The target was the type VI secretion system protein ImpA/BimE from the Pseudomonas syringae group.

Target sequence: MASKDKLSIRYLDLARHPVATGDYAGEDIRFSTAFEALERELGGAQAILGEVNVDWLRIREGCEHILSNQSKDLRVASWLAWALYECESVNGLSAGLGLIHYVCKEHWLLFHPKKLRTRSAAMQWLLLKLDNALGEDISITHQLPEFQQLLRQLDGLDEIFNLYL

Starting nanobody, numbered sequentially along the chain: DVQLVESGGGLVQAGGSLRLSCAASGFTFSDNSLYWGRQAPGKGREWVSGIYDDGDDTYYASSVKGRFTISRDNAKNTLYLQMNNLKPEDTALYYCATAVPRPDNKNVYKEYWGQGTQVTVSS

Predicted complex (target, then binder):
């Protein structure tokens, strides 16, 4: 299990690095093969067929590849943050939230998806996962500096905030 | 040649109202989402409100919801922010912003920011 400092640095560097020279966010990859493969795998994990084990390391690596090389996409970043929680516990979640916070703060105009409703839905997905998995520990999650900073950046997304408070 | 020019700022007493305008040119106004942000002295920038290109979706920071209204006039290429019941904590430089597809690659966006208009709310 990597130290918190190593994880935070790694995922902040991922957030800072453009997908290509002169192109921070890349294209909207919603219908790409890579995106749809991850979405299908995660949809199976959320289905009533809960005996299907998600390979969270594979999800983590797929999300990292997309964010590094193809697209700064909030849906993919949300999936990564949850995969990091599954792989690295609270330290991973903190690093993933730090990545999301950086992208929202520094690149709000550029990151994908562009539609406000779709951005809200991506965050709602993550917040519901956290609420369901960390019920009694939700106060600890709310104390993470990266989570507090993210909440301040997303303050105008009332539907998301109402859902997890 | 994208330009965003804000106007309508000024000094107002608490409880008062102002209407900000952002005149836009150099891009297809109706095809792009537009945003108002602000920066108070000694504080970081924050997003205040946004409006999607069809006008159906809007967003507001919780600190201004119910008091501020974003709107757009596509015929005049102008974004508006109606600010009511102003408070001293609303004192800031207000700017509009957008991201526009690049002419040489329509899948890549470039961000543009106005210079801002000052709003000062006295108690």
């Amino acid at each position: 299990m990597a130290s918190k400092d190593k994880l935070s640095i790694r995922y902040l560097d991922l957030a800072r690095h453009p997908v290509a020279t002169g192109d921070y966010a890349g294209e909207d990859i919603r219908f790409s093969t890579a995106f749809e493969a991850l979405e299908r795998e995660l949809g199976g994990a959320q289905a009533i067929l809960g005996e299907v084990n998600v390979d969270w390391l594979r999800i983590r690596e797929g999300c990292e590849h997309i964010l590094s090389n193809q697209s700064k996409d909030l849906r993919v970043a949300s999936w990564l943050a949850w995969a990091l929680y599954e792989c690295e516990s609270v330290n991973g979640l903190s690093a993933g939230l730090g990545l999301i916070h950086y992208v929202c703060k520094e690149h709000w105009l550029l990151f994908h998806p562009k539609k406000l409703r779709t951005r809200s839905a991506a965050m709602q997905w993550l917040l519901l996962k956290l609420d369901n998995a960390l019920g009694e520990d939700i106060s600890i999650t709310h104390q993470l500096p990266e989570f507090q900073q993210l909440l301040r950046q997303l303050d105008g997304l009332d539907e998301i905030f109402n859902l997890y408070l | 040649d994208v330009q965003l020019v804000e106007s309508g700022g000024g000094l107002v007493q608490a409880g008062g109202s102002l209407r900000l305008s952002c005149a836009a040119s150099g891009f297809t106004f109706s095809d792009n989402s537009l945003y108002w942000g602000r920066q108070a002295p000694g504080k970081g920038r924050e997003w205040v409100s946004g409006i999607y290109d069809d006008g159906d979706d809007t967003y507001y920071a919780s600190s201004v919801k119910g008091r501020f209204t974003i709107s757009r006039d596509n015929a005049k290429n102008t974004l508006y922010l109606q600010m009511n019941n102003l408070k001293p904590e609303d004192t800031a430089l207000y700017y509009c912003a957008t991201a526009v597809p690049r002419p040489d690659n329509k899948n890549v966006y470039k961000e543009y920011w106005g210079q801002g208009t000052q709003v000062t709310v006295s108690s």

Every structure and outcome was a computed prediction, with nothing measured in the laboratory.

The first variant combined A97K, R102L and Y109S in the binder's CDR3, where Ala97 touched target Leu109, Arg102 hydrogen-bonded to the backbone of target Gly22, and Tyr109 lay against target Lys114. It ranked far worse than the start, which remained the running best. No reliable binding geometry emerged, and no single edit could be blamed.

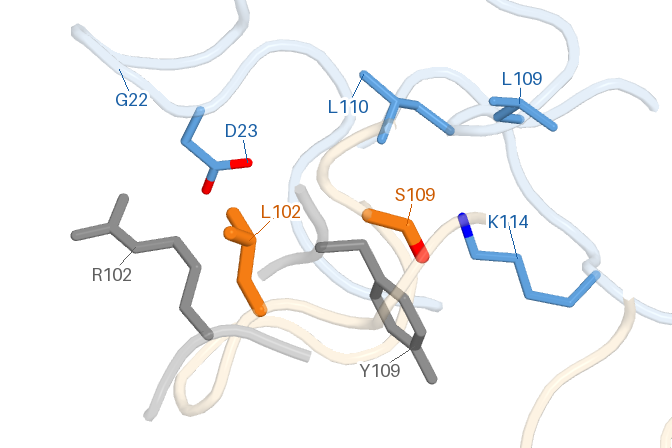
Y109S and R102L overlaid on the earlier pose near target Gly22 and Lys114, with old side chains gray, new ones orange and target residues blue. Dashes in these pictures mark polar contacts in a single prediction; the text follows the consensus of the predictions, so the two can differ.

N107Y replaced a CDR3 asparagine that touched and hydrogen-bonded to target Glu27. The predicted effect was negative. Tyrosine kept the contact without the bond, suggesting that a bulky ring was a poor substitute beside this carboxylate.

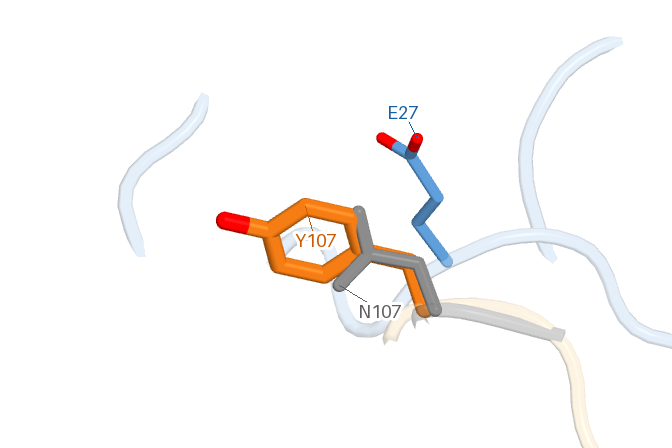
N107Y beside target Glu27.

Next, S33V changed a CDR1 serine with no stable target contact, and V108K a CDR3 valine resting on target Asp23. The pair ranked better and became the running best. Val33 met target Lys114 and Leu116, while Lys108 formed a salt bridge with target Asp23 and reached Glu27. Added nonpolar contact, complementary charge or both may have helped.

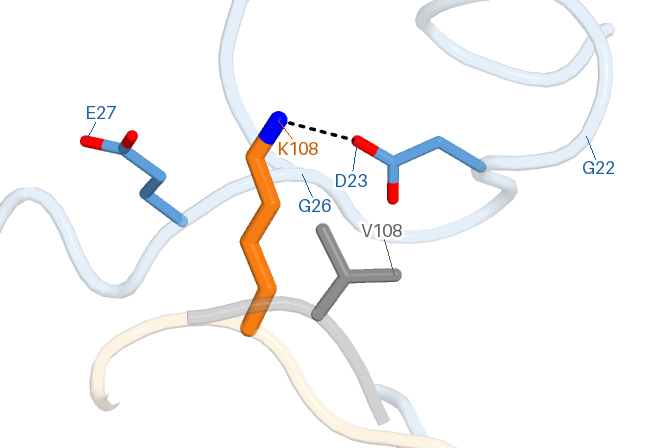
V108K near target Asp23 and Glu27.

On this background, D56F in CDR2 accompanied A99R and K108R in CDR3. The Asp56 backbone had hydrogen-bonded to target Arg117, Ala99 had touched target Leu109, and Lys108 had paired with target Asp23. The combination was predicted to be severely damaging and could not be placed with confidence. Crowding by Arg99 was one possible cause, though it was not isolated.

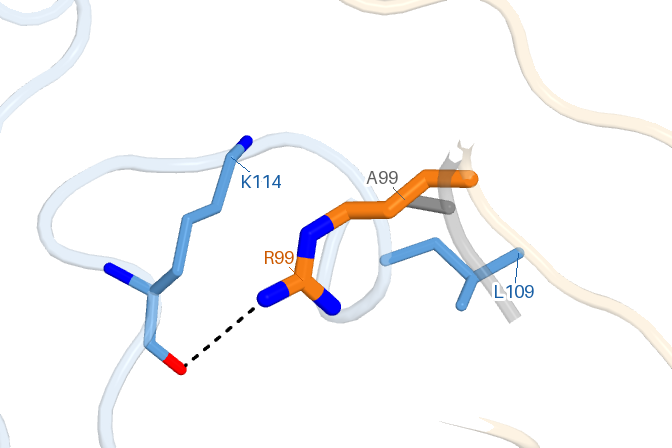
A99R near target Leu109 and Lys114.

N107K revisited Asn107, which now touched target Glu27 and shared a backbone hydrogen bond with target Asp28. The edit was predicted to be advantageous and was carried forward. Lysine kept both interactions, while binder Arg102 lost its bond to target Gly22. These contacts did not explain the gain, but a positive charge plausibly suited the acidic loop better than neutral asparagine or tyrosine.

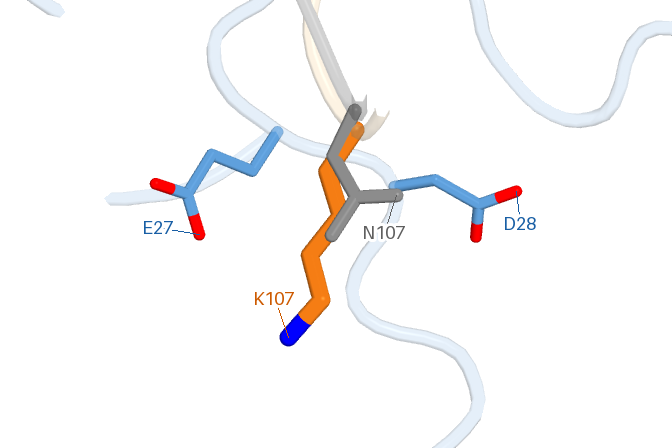
N107K beside target Glu27 and Asp28.

N105F and E111D altered two CDR3 residues: Asn105, which hydrogen-bonded to target Glu27, and Glu111, which lay against target Leu109 and Leu110. The variant ranked far below the running best, with no dependable pose. Phenylalanine could not supply the side-chain bond, and the shorter aspartate may have held its charge too near the leucines.

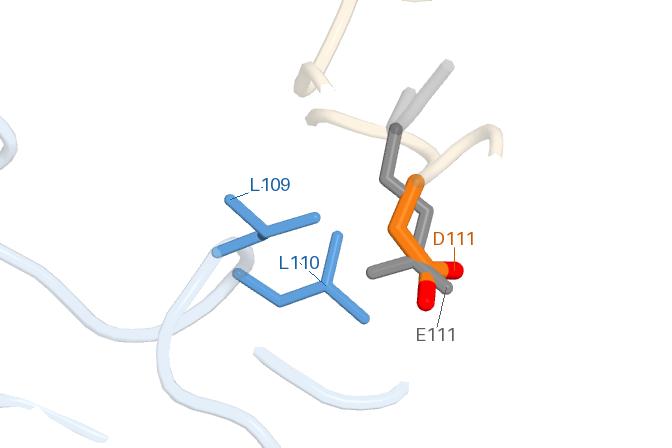
E111D near target Leu109 and Leu110.

A99Y alone enlarged the CDR3 alanine touching target Leu109. Its predicted effect was strongly negative, and the binder's placement became uncertain. Together with the variant containing Arg99, this suggested little room for a large side chain.

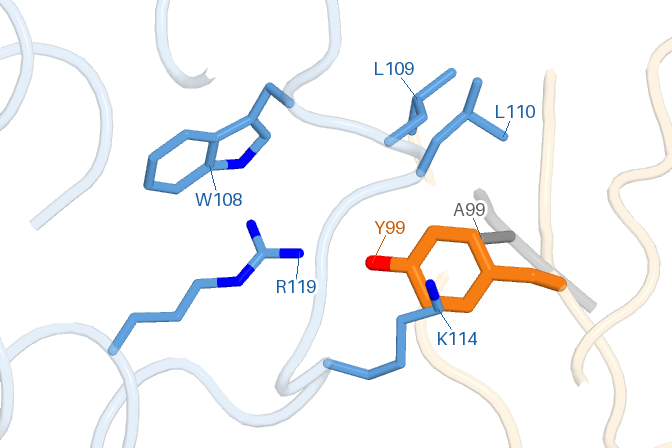
A99Y among target Trp108, Leu109, Leu110 and Lys114.

Y59K was paired with N105T. In CDR2, Tyr59 had contacted target Ile160 and hydrogen-bonded to its backbone, while Asn105 had bonded to target Glu27. This variant ranked far worse. Lys59 instead met target Leu116 and Leu165, bonding to the latter's backbone, and Thr105 only grazed Glu27. Binder Tyr60 also lost its backbone bond to target Asn162, and the new contacts apparently failed to compensate.

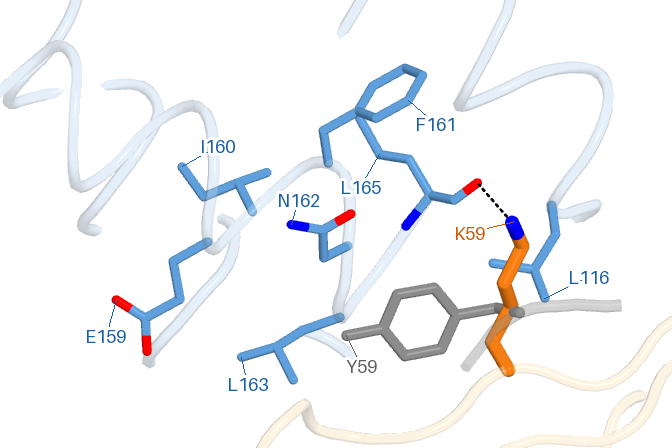
Y59K near target Leu116, Ile160 and Leu165.

Y35W exchanged a CDR1 tyrosine that hydrogen-bonded to target Trp108 and Arg119 and nestled against Trp108, Leu109 and Leu116. The edit was predicted to be highly damaging. Tryptophan retained only the contacts with target Trp108 and Leu109, and binder Asp57 lost its bonds to the target backbone. In these surroundings, the larger ring seemed to give up polar interactions without gaining packing.

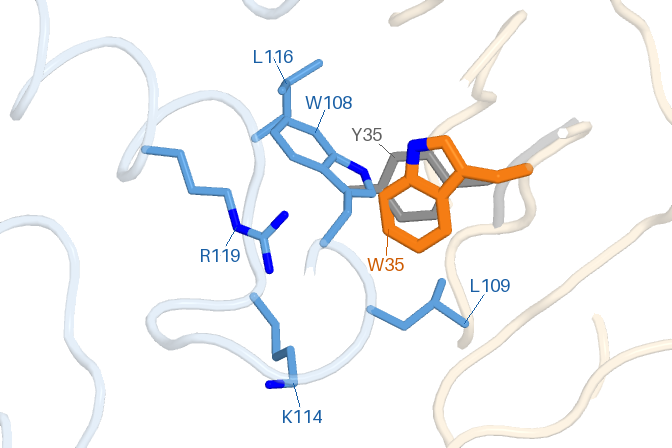
Y35W among target Trp108, Leu109, Leu116 and Arg119.

In CDR3, R102K changed an arginine that only brushed target Gly22, and Y109N removed a ring lying against target His112 and Lys114. The predicted effect was strongly negative. Lys102 had no persistent contact and Asn109 only marginal ones, although new hydrogen bonds appeared elsewhere. Loss of the ring was a likely cause, but these positions were never edited separately.

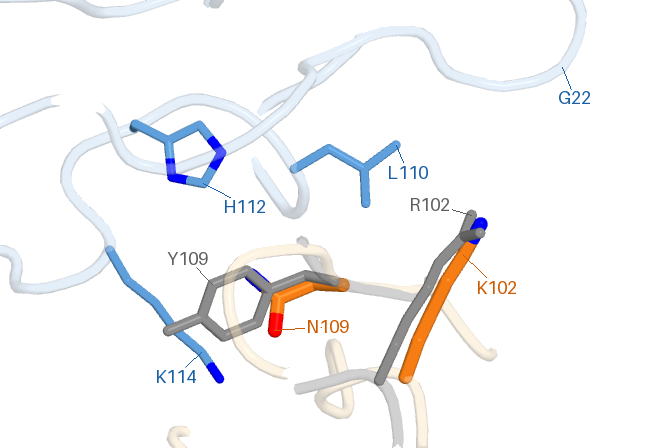
Y109N and R102K near target Gly22, His112 and Lys114.

G50V added a side chain to a CDR2 glycine in faint contact with target Leu116. It ranked far worse than the running best. The pose shifted, Val50 found no stable partner, and binder Tyr35 and Trp47 lost contacts with target Leu116 and Trp108, respectively. Valine may have fitted poorly among the neighbours present in this design.

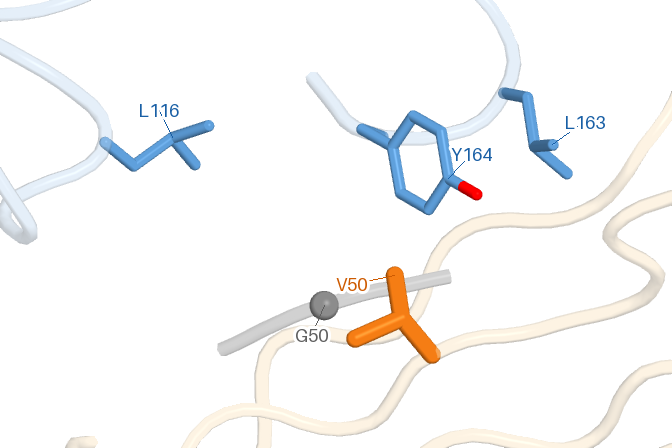
G50V with target Leu116, Leu163 and Tyr164.

Y35W then returned alongside Y52D in CDR2 and E111A in CDR3. Tyr35 had bonded to target Trp108 and Arg119, Tyr52 had touched target Lys115, and Glu111 had rested on target Leu109 and Leu110. The predicted effect was positive, and all three edits entered the running best. Trp35 now reached target Leu116 as well as Trp108 and Leu109, Asp52 hydrogen-bonded to the Leu116 backbone, and Ala111 kept its leucine contacts. Binder Asp53 also gained a salt bridge with target Lys115. The smaller residues may have let tryptophan settle while removing a charge from a nonpolar patch, although their contributions could not be separated.

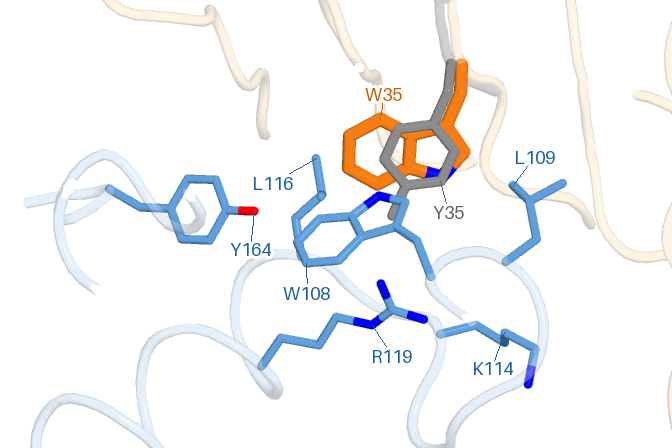
Y35W with target Trp108, Leu109, Leu116 and Tyr164.

W35L and N105H replaced that tryptophan, which spanned target Trp108, Leu109 and Leu116, and the asparagine bonded to target Glu27. The variant ranked worse. Leu35 reached only Trp108, and His105 made no lasting contact. Reduced hydrophobic coverage or the missing hydrogen bond could each have accounted for the decline.

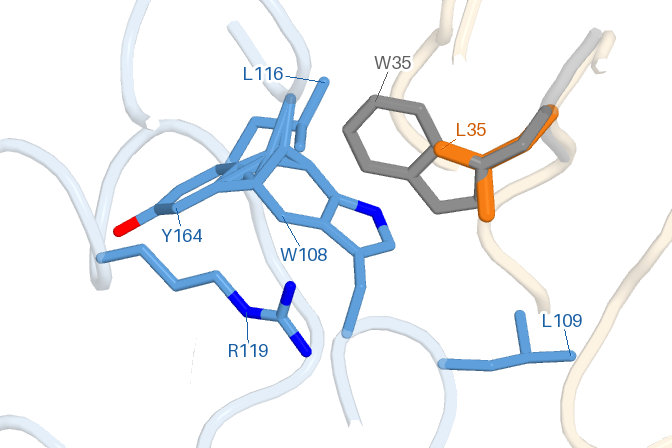
W35L near target Trp108, Leu109 and Leu116.

Y59M removed the CDR2 ring that now lay against target Leu116, Ile160 and Phe161 and bonded to the Ile160 backbone. The edit was predicted to be tolerated, ranking about level, and was not kept. Methionine retained only the Leu116 contact, so the tyrosine's other interactions appeared dispensable here. A nonpolar chain may have suited the site better than lysine, though that earlier variant also carried N105T.

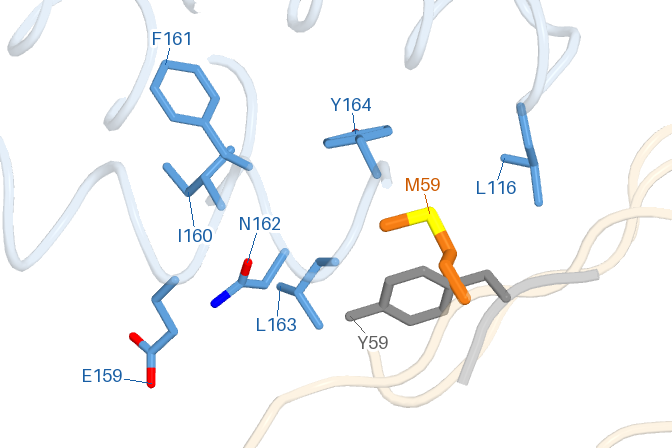
Y59M near target Leu116, Ile160 and Phe161.

G50V reappeared with D53E in CDR2 and K110V in CDR3. Gly50 and Lys110 had only skimmed target Leu116 and Leu110, respectively, whereas Asp53 had paired with target Lys115. The predicted effect was roughly neutral, leaving the running best unchanged. Glu53 preserved the salt bridge and Val110 had no consistent partner. Val50 now touched target Leu116 as binder Trp35 lost that contact, suggesting that the cost of valine depended on its surroundings.

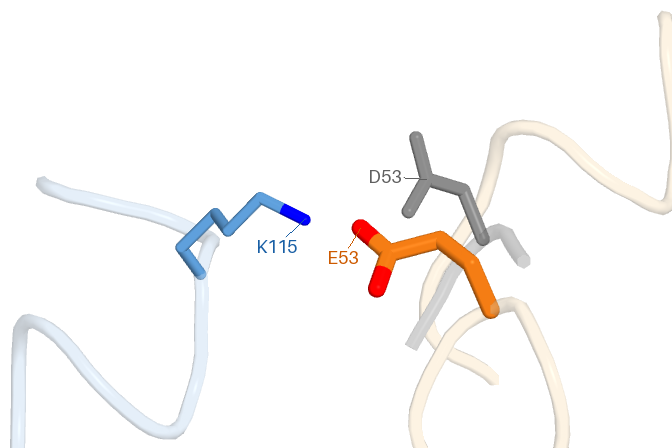
D53E beside target Lys115.

D52A and D57W removed two CDR2 carboxylates. Asp52 had bonded to the backbone of target Leu116, while Asp57 had touched that leucine and formed a salt bridge with target Arg117. The pair was predicted to be damaging. Ala52 scarcely reached Leu116, and Trp57 contacted both target residues without the salt bridge. Binder Asp56 paired with Arg117 instead, apparently too little to offset the lost polar interactions.

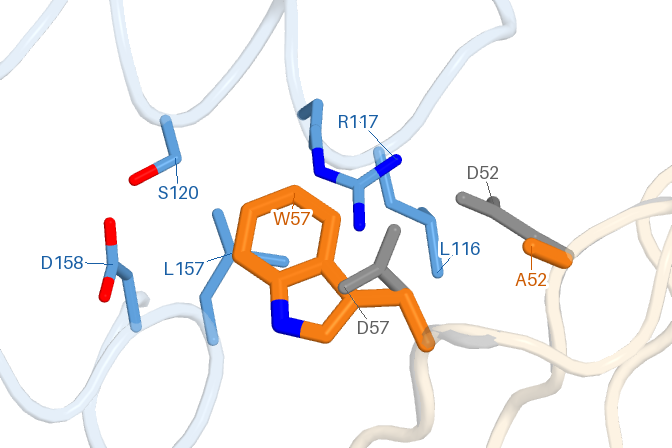
D57W and D52A near target Leu116 and Arg117, with the old binder overlaid on the new pose.

The best design overall carried S33V, Y35W, Y52D, N107K, V108K and E111A. It ranked far better than the start, and its interface was predicted with confidence.

Final sequence: DVQLVESGGGLVQAGGSLRLSCAASGFTFSDNVLWWGRQAPGKGREWVSGIDDDGDDTYYASSVKGRFTISRDNAKNTLYLQMNNLKPEDTALYYCATAVPRPDNKKKYKAYWGQGTQVTVSS

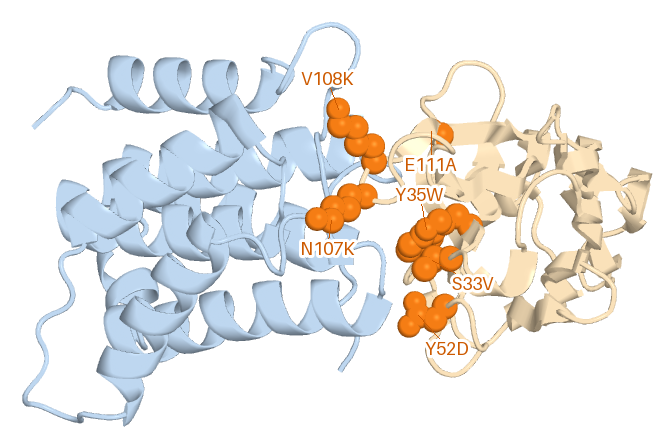
The whole final complex, with the target pale blue, the binder pale orange and side chains differing from the start as orange spheres.

Taken together, the predictions favored nonpolar coverage of target Trp108, Leu109, Leu110 and Leu116, supplied by binder Val33, Trp35, framework Trp47 and Trp113, and the small Ala97 and Ala111. Binder Ala99 and Tyr109 lay against target Lys114. Around this core, the predictions favored complementary polar groups: binder Asn105, Lys107 and Lys108 facing target Asp23, Glu27 and Asp28, and acidic residues at binder positions 52, 53 and 57 facing the target stretch from Lys115 to Arg117. Binder position 59 accepted tyrosine or methionine.

The predictions disfavored bulk at binder position 99 and tyrosine at 107. Less certainly, because the edits came in groups, they also disfavored replacing Asn105 or Tyr109, shrinking Trp35, or removing the acids at 52 and 57. Trp35 and Val50 were each damaging as single edits yet acceptable in other combinations, so neither could be judged apart from the rest of the binder.